The target is a DUF669 domain-containing protein from Negativicoccus succinicivorans, and the sequence here may be just one domain of it. The site combines a patch of beta strands with a helix near the C terminus and the tail that follows.

Target sequence: MEQAANWKQFANTPNGEQQVRELGWGDEITQDSNNFDPFENGIYMFTVKEYEKTRTRGNEKFPPCNMAKLTLELSDGQRNVRAFDNLVLRNDLEWKIGQFFLSLGMKKENERARIDFDGAIGKSGYVKVEKKAYTNRDGQTRWRNEITRYLAPNDKELLAFVKAAADNTNPPF

The starting binder is a 115-residue nanobody (VHH): QLQLVESGGGLVQAGGSMRLSCAASRNDFNYLMGWHRQAPGKQRELVAKIPLIVAEYADSVKGRFTISRDNTKNTVYLQMNSLKVEDTAVYYCAAGHIFNLQAYWGQGTQVTVSS

Computed backbone of the complex, before any changes:
């Protein structure tokens, strides 16, 4: 069964970005690696790709409670890297949930907002991340990005980052 | 490739108001957005920019011009009030990509302020 028609439907991505296409069985290739390496420490754009409703395990101090397991896509405009984060739905951790929605423009600072993870899917904002080492079950050192902070649009560090970009565009902004 | 198209320019009497619009093929937070202008015989100058949500203005337009962006409509606006003859220029919408720092320019729209 020929599938060329299905890929034709996806071939025309506008705006000059590299388009995805099917490779032929005899095509020449150059790439021999995939740059999914974690980003270095810094600020990146993130997009919410999906979330899973689940529960914490609970312990002697806190019973099990709702948790959102987030799948995020980090980007520097050239490549994308998956990252994960958990938001525990407990009132003493409400500040992190608020910071998340604030970063997506779904909450205004110091105003009440309704939790809405469905509405967050596809939304983008800025995060600060770190590159962290861990040891896998085979004893090998591996690296991942961990979210350290979701950035409000008026965050001082974010504004400094964006100002530096404006000053360094060619020509400057 | 990002494309920018300005509209809303024209002839206006001094003291009047005008709103420019810039339609962008993409208008997400990956792009710094702004307006520049070029009067005859002068260098192009920044008028206003809105890197995220906080606007910055050239001193010559502070209090008279307001820049805004609406990412849901892929549009950036420049509201110009209390227009002066020295505001006469070609106005350009501009964007800069935050990470690769590439700049993009519209073709410009003429604003003429008559006395």
């Amino acid at each position: 069964m020929e599938q060329a028609a299905n890929w034709k439907q996806f071939a025309n991505t506008p705006n000059g970005e590299q388009q995805v296409r099917e490779l032929g069985w005899g095509d020449e290739i150059t790439q021999d690696s995939n740059n999914f390496d974690p980003f270095e420490n810094g600020i990146y754009m993130f997009t919410v790709k999906e979330y899973e409703k689940t529960r914490t395990r609970g312990n002697e101090k806190f019973p099990p409670c709702n948790m959102a397991k987030l799948t995020l896509e980090l980007s520097d405009g050239q490549r994308n890297v998956r990252a994960f984060d958990n938001l525990v739905l407990r009132n003493d951790l409400e500040w992190k949930i608020g910071q998340f929605f604030l970063s997506l423009g779904m909450k205004k600072e110091n105003e009440r907002a309704r939790i809405d993870f469905d509405g967050a899917i596809g939304k983008s904002g800025y995060v600060k991340v770190e590159k962290k080492a861990y040891t896998n079950r085979d004893g090998q050192t591996r690296w991942r990005n961990e979210i350290t902070r979701y950035l409000a649009p008026n965050d001082k560090e974010l504004l400094a980052f964006v100002k530096a970009a404006a000053d360094n565009t060619n020509p400057p902004f | 490739q990002l494309q920018l198209v300005e509209s809303g320019g024209g002839l206006v009497q001094a003291g009047g108001s005008m709103r420019l619009s810039c339609a962008a093929s993409r208008n997400d937070f990956n792009y710094l957005m702004g307006w520049h202008r070029q009067a005859p015989g002068k260098q192009r100058e920044l008028v206003a920019k809105i890197p995220l949500i906080v606007a910055e203005y050239a001193d010559s337009v502070k209090g008279r011009f307001t820049i805004s962006r609406d990412n849901t409509k892929n549009t950036v606006y420049l509201q110009m009030n209390s227009l002066k003859v020295e505001d006469t220029a070609v106005y350009y919408c501009a964007a800069g990509h935050i990470f690769n720092l590439q700049a993009y320019w519209g073709q410009g729209t003429q604003v003429t302020v008559s006395s």

All structures and binding outcomes here are predicted by a model, and none is measured. Numbering is sequential along each chain, with no antibody scheme applied. Each mutant is made from, and compared with, the best design so far, which I call the reference.

If you make F99N in the starting binder, predicted binding drops sharply. F99, in CDR3, lies against the target's Y44, D76, Y126 and F161, a largely aromatic neighbourhood that suits a phenyl ring. Asparagine is smaller and polar, so it probably cannot replace that packing. The mutant cannot be placed on the target reliably, leaving no new contacts to interpret. F99 stays.

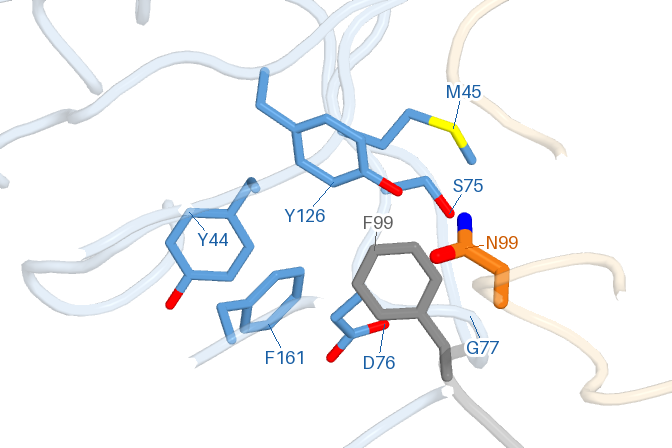
F99N with target Y44, D76, Y126 and F161 among the residues drawn; close-ups show the old side chain in gray, the new in orange and the target in blue. In every panel, a dashed line is a polar contact in that particular model; a bond that most other predictions lack is treated as absent in the text.

The complex bearing I53W is likely no different in strength from the reference. This CDR2 position rests on target P153 with either side chain. The much larger indole finds no additional partner, which suggests that its extra surface goes unused. The reference keeps isoleucine.

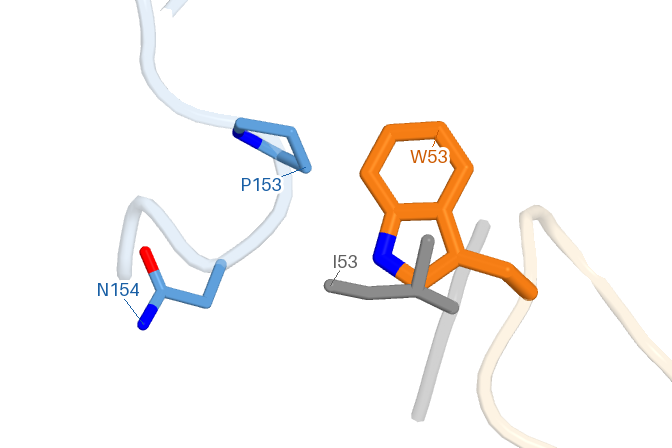
I53W beside target P153 and N154.

From what the model says, P51F likely enhances binding a great deal. The CDR2 proline touches only target V162, whereas phenylalanine reaches Y126, L158 and V162, spanning strand and helix. Filling that hydrophobic space is a plausible source of the gain, though the whole binder also shifts. Binder N30 gains a hydrogen bond to target Y126, and binder V54 meets target N154 and L159, while binder L32, L52 and L101 lose target A165, L158 and T169, respectively. This mutant becomes the reference.

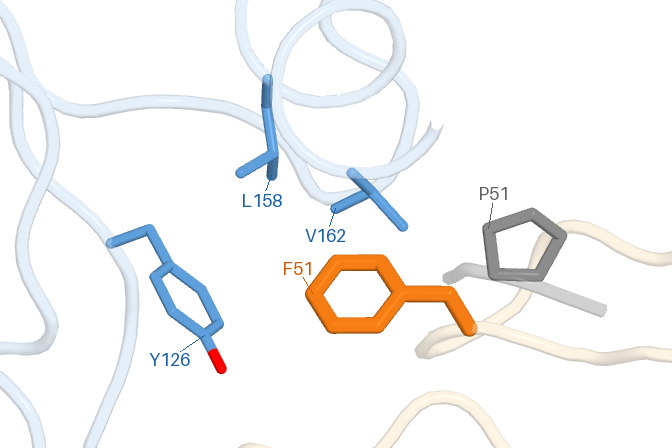
P51F with target Y126, L158 and V162.

The L32Y variant is predicted to underperform the reference by a wide margin. L32, in CDR1, nestles among the target's V162 and A166 on the helix and F173 at the end of the tail. Tyrosine probably brings too much bulk, plus a hydroxyl, into this nonpolar space, although there is no trustworthy pose to check that against. Leucine is retained.

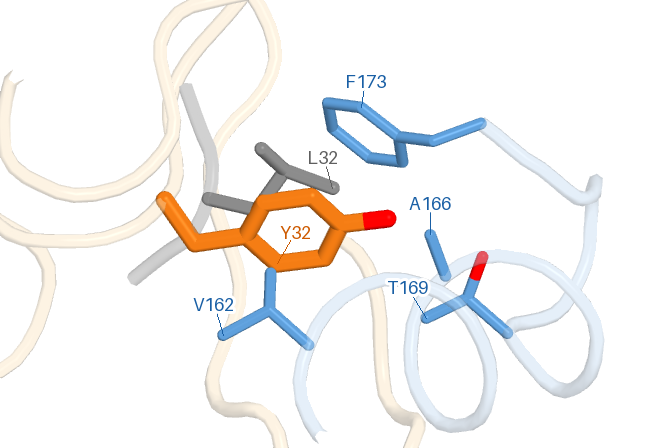
L32Y laid onto the earlier design's pose, with target V162, A166, T169 and F173.

Predicted affinity after G96V stands above that of the reference. Glycine at this CDR3 position only grazes target T169 and F173, and valine packs against both. Framework residue L46 of the binder also picks up target F173. A small branched hydrophobe seems to fill a gap beside the tail. G96V joins P51F in the reference.

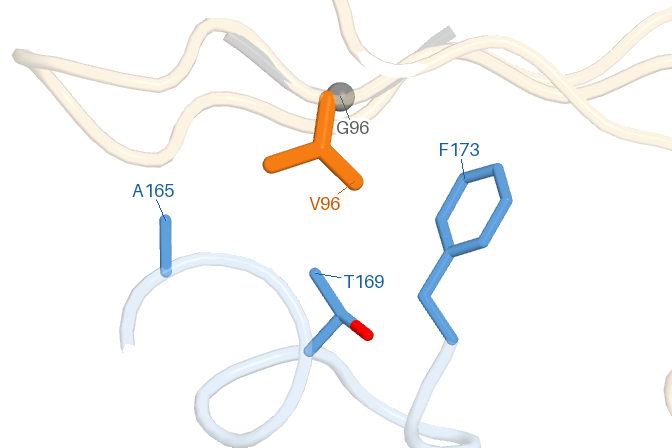
G96V with target A165, T169 and F173.

Make L32F in this binder, and modelled binding goes down steeply. Phenylalanine keeps the leucine's partners, target V162, A166 and F173, and even adds A165, but binder F29 loses its packing against target Y126. The ring may fit only by disturbing the rest of CDR1. Since it has no hydroxyl, size or shape looks like the problem it shares with tyrosine. L32 stays.

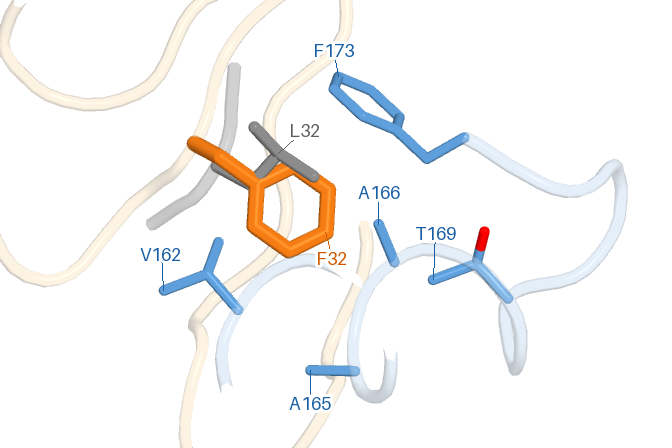
L32F among target V162, A165, A166, T169 and F173.

With N100S, the complex is likely about as tight as the reference. Asparagine and serine both merely brush target Q78, so this CDR3 position appears peripheral, even though it sits right beside binder F99. The replacement is not carried forward.

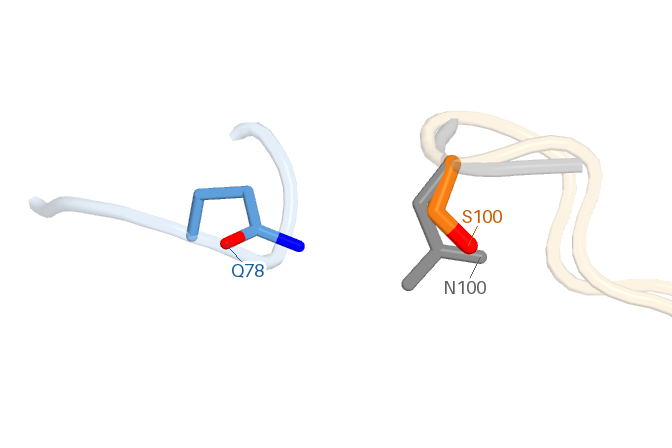
N100S next to target Q78.

According to the model, K49L likely has no real effect on binding. Both side chains at this CDR2 position lie against target F173, lysine presumably using its aliphatic stem. Elsewhere, binder L101 gains a backbone hydrogen bond with target N170, and binder A103 and W105 pick up target P171 and F173, respectively. Meanwhile binder F29, L32 and L46 lose target M45, A166 and F173, in that order. These changes may simply cancel, and K49 remains.

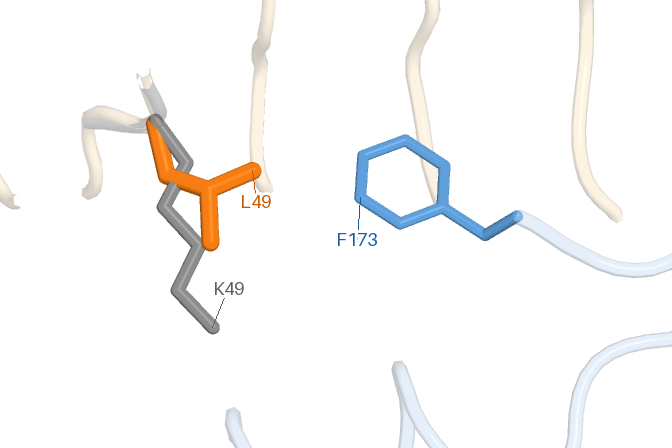
K49L beside target F173.

The I98Y variant's computed binding falls far short of the reference. I98, in CDR3, fits against target Y126, F161 and V162, whereas tyrosine only skims Y126 and A165 in a shifted pose. Binder N30 and L52 gain contacts, but binder F29, L32 and L46 come away from target Y126, V162 and F173, respectively. The long ring probably cannot occupy the space that holds a compact isoleucine, and I98 is kept.

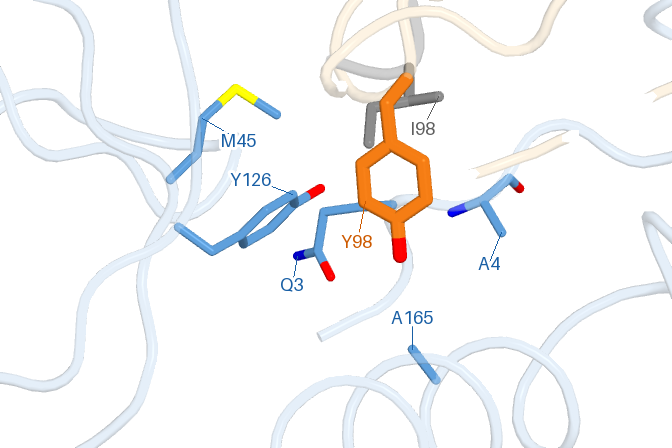
I98Y with the old binder laid onto the new pose, showing target Q3, A4, M45, Y126 and A165.

Expected affinity after F51M stands far below that of the reference. Methionine holds on to target V162 and reaches K163, but gives up Y126 and L158. Binder L52 picks up target L158, yet binder V54 loses target N154, and binder K49 ends up near the like charge of target K163. A flexible hydrophobic chain apparently cannot bridge strand and helix as the ring does. F51 stays.

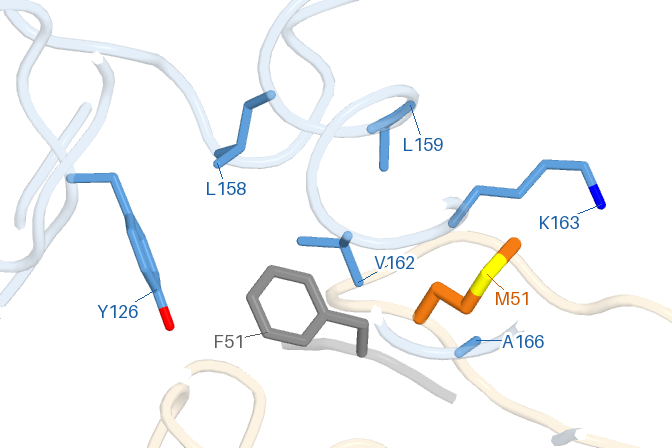
F51M with target Y126, L158, L159, V162, K163 and A166.

If you make V96I, predicted binding stays put. Isoleucine meets the same target residues as valine, T169 and F173. There seems to be room for the extra carbon but little to gain from it, so the reference keeps valine.

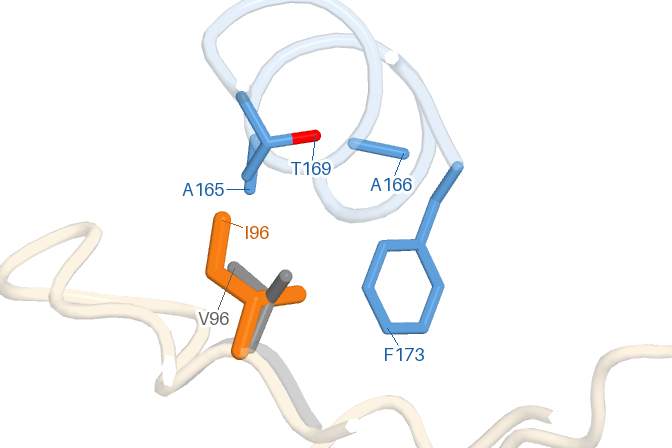
V96I with target A165, A166, T169 and F173.

The complex bearing L52F is likely looser than the reference. At this CDR2 position both residues contact target Y126 and P153, so the direct partners do not explain the drop. Nearby, binder V54 trades target N154 and L159 for P153, and binder F29 loses target M45. The larger ring may nudge these neighbours out of better positions. Leucine remains.

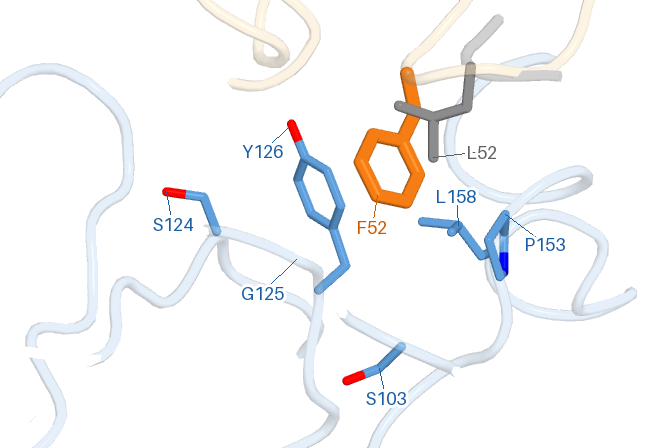
L52F with target S103, S124, G125, Y126, P153 and L158.

Going by the model, L52Y likely diminishes binding severely. Tyrosine keeps target Y126 and P153, adds packing with S103 and G125, and hydrogen bonds to the target backbone at S103, L104 and S124. Other contacts appear too, but binder F29, L32 and V54 lose target M45, V162 and N154, respectively. As with phenylalanine, bulk seems to disturb the surrounding fit, and the hydrogen bonds may not repay the cost of taking a hydroxyl out of water. The reference is unchanged.

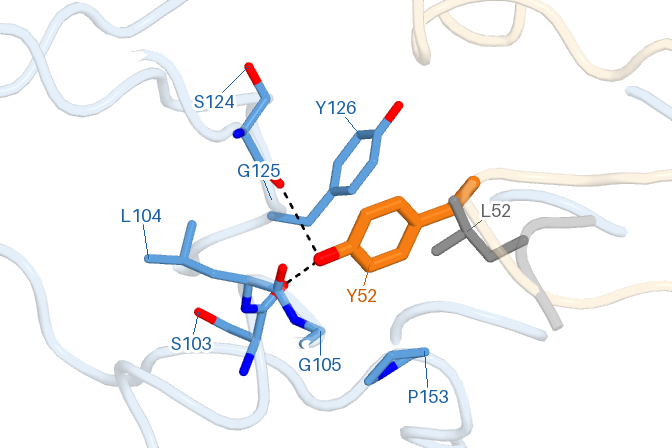
L52Y with target S103, L104, G105, S124, G125, Y126 and P153.

In predicted binding, the L32D variant badly underperforms the reference. Where leucine sits against target V162, A166 and F173, aspartate would put a short, charged group among nonpolar side chains. Lost packing and the cost of burying a carboxylate are the likely reasons, but the mutant yields no dependable pose. L32 is kept.

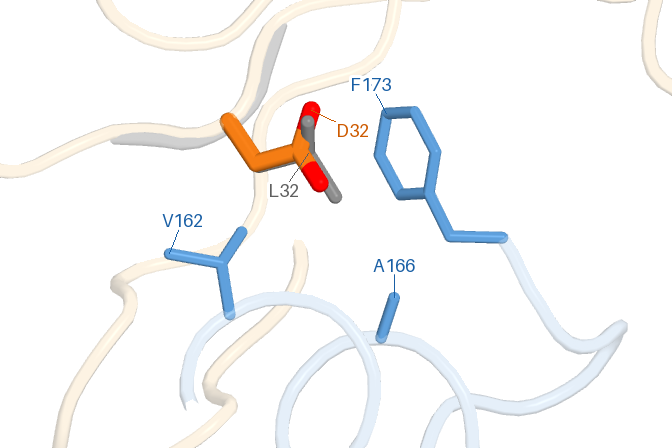
L32D laid onto the earlier design's pose, with target V162, A166 and F173.

Modelled affinity after L101G stands above that of the reference. This CDR3 leucine packs against target A165 and N168, while glycine hardly reaches A165, so local contacts do not account for the gain. Elsewhere, binder framework residue H36 gains a hydrogen bond to the backbone of target P172, and binder L32 loses target A166. Less bulk or a more flexible loop may let the tail settle against the framework. L101G is carried into the reference.

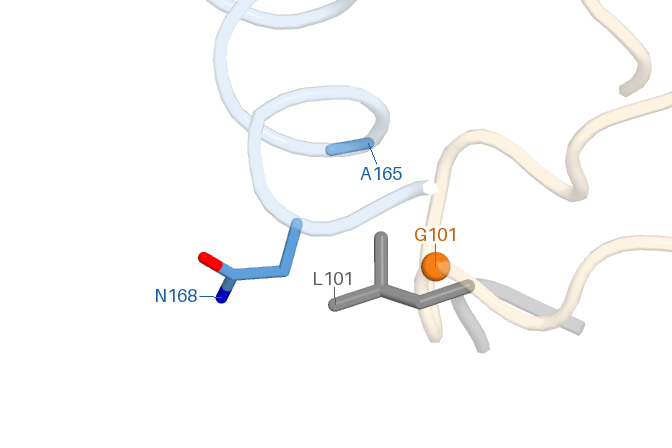
L101G beside target A165 and N168.

Put F51I into this binder, and binding is expected to fall a long way. Isoleucine contacts target L159 and V162 but, like methionine, misses Y126 and L158. Binder H36 loses its hydrogen bond to target P172, and binder F29 and L46 lose target S124 and F173, respectively. Hydrophobicity alone again appears insufficient without the ring's reach and flat face. F51 stays.

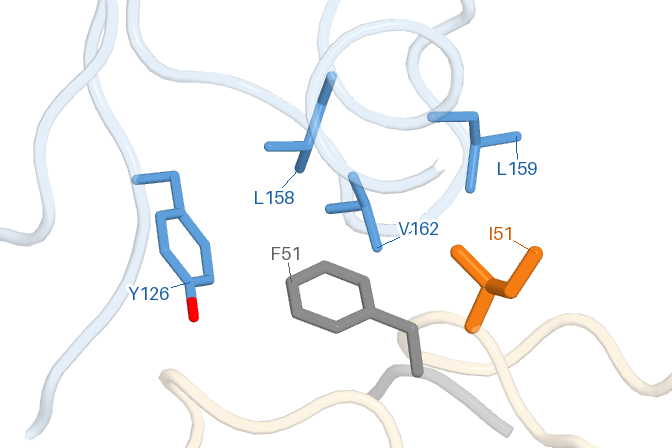
F51I with target Y126, L158, L159 and V162.

The best design overall is P51F/G96V/L101G, which is predicted to bind far better than the start and has a confidently modelled interface.

Its sequence: QLQLVESGGGLVQAGGSMRLSCAASRNDFNYLMGWHRQAPGKQRELVAKIFLIVAEYADSVKGRFTISRDNTKNTVYLQMNSLKVEDTAVYYCAAVHIFNGQAYWGQGTQVTVSS

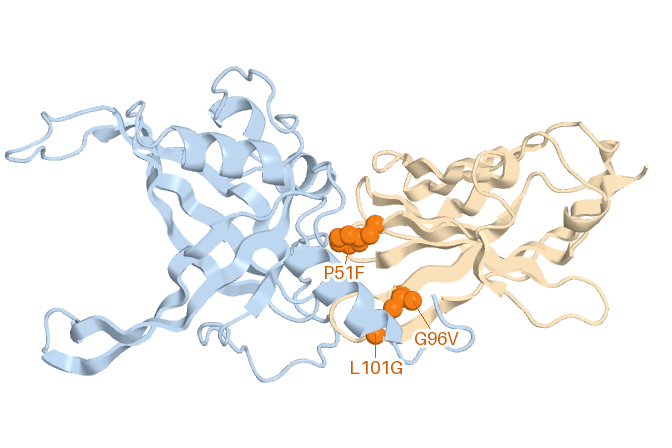
The whole final complex, with the target in pale blue, the binder in pale orange and the side chains that differ from the start as orange spheres.

For this target, the predictions favor closely fitted hydrophobic side chains where the strands meet the helix. Binder position 51 does best with phenylalanine, spanning target Y126, L158 and V162, while proline, methionine and isoleucine all fare much worse. Binder F99 supplies a ring for the aromatic patch around target Y44 and F161, with the compact I98 beside it. Binder F29 and N30 also engage target Y126, though neither is varied here.

Toward the tail, the predictions favor leucine at binder position 32, between target V162 and F173, and valine or isoleucine at 96, against target T169 and F173. Glycine is preferred to leucine at binder position 101, possibly because it helps the framework meet target P171 to F173. Binder positions 49, 53 and 100 tolerate the one replacement tried at each.

What to avoid, on these predictions, is a small polar or charged residue in place of binder F99 or L32, and an aromatic ring in place of binder L32, L52 or I98. At those aliphatic positions, keeping the surrounding packing intact appears to matter more than any contacts a larger side chain adds.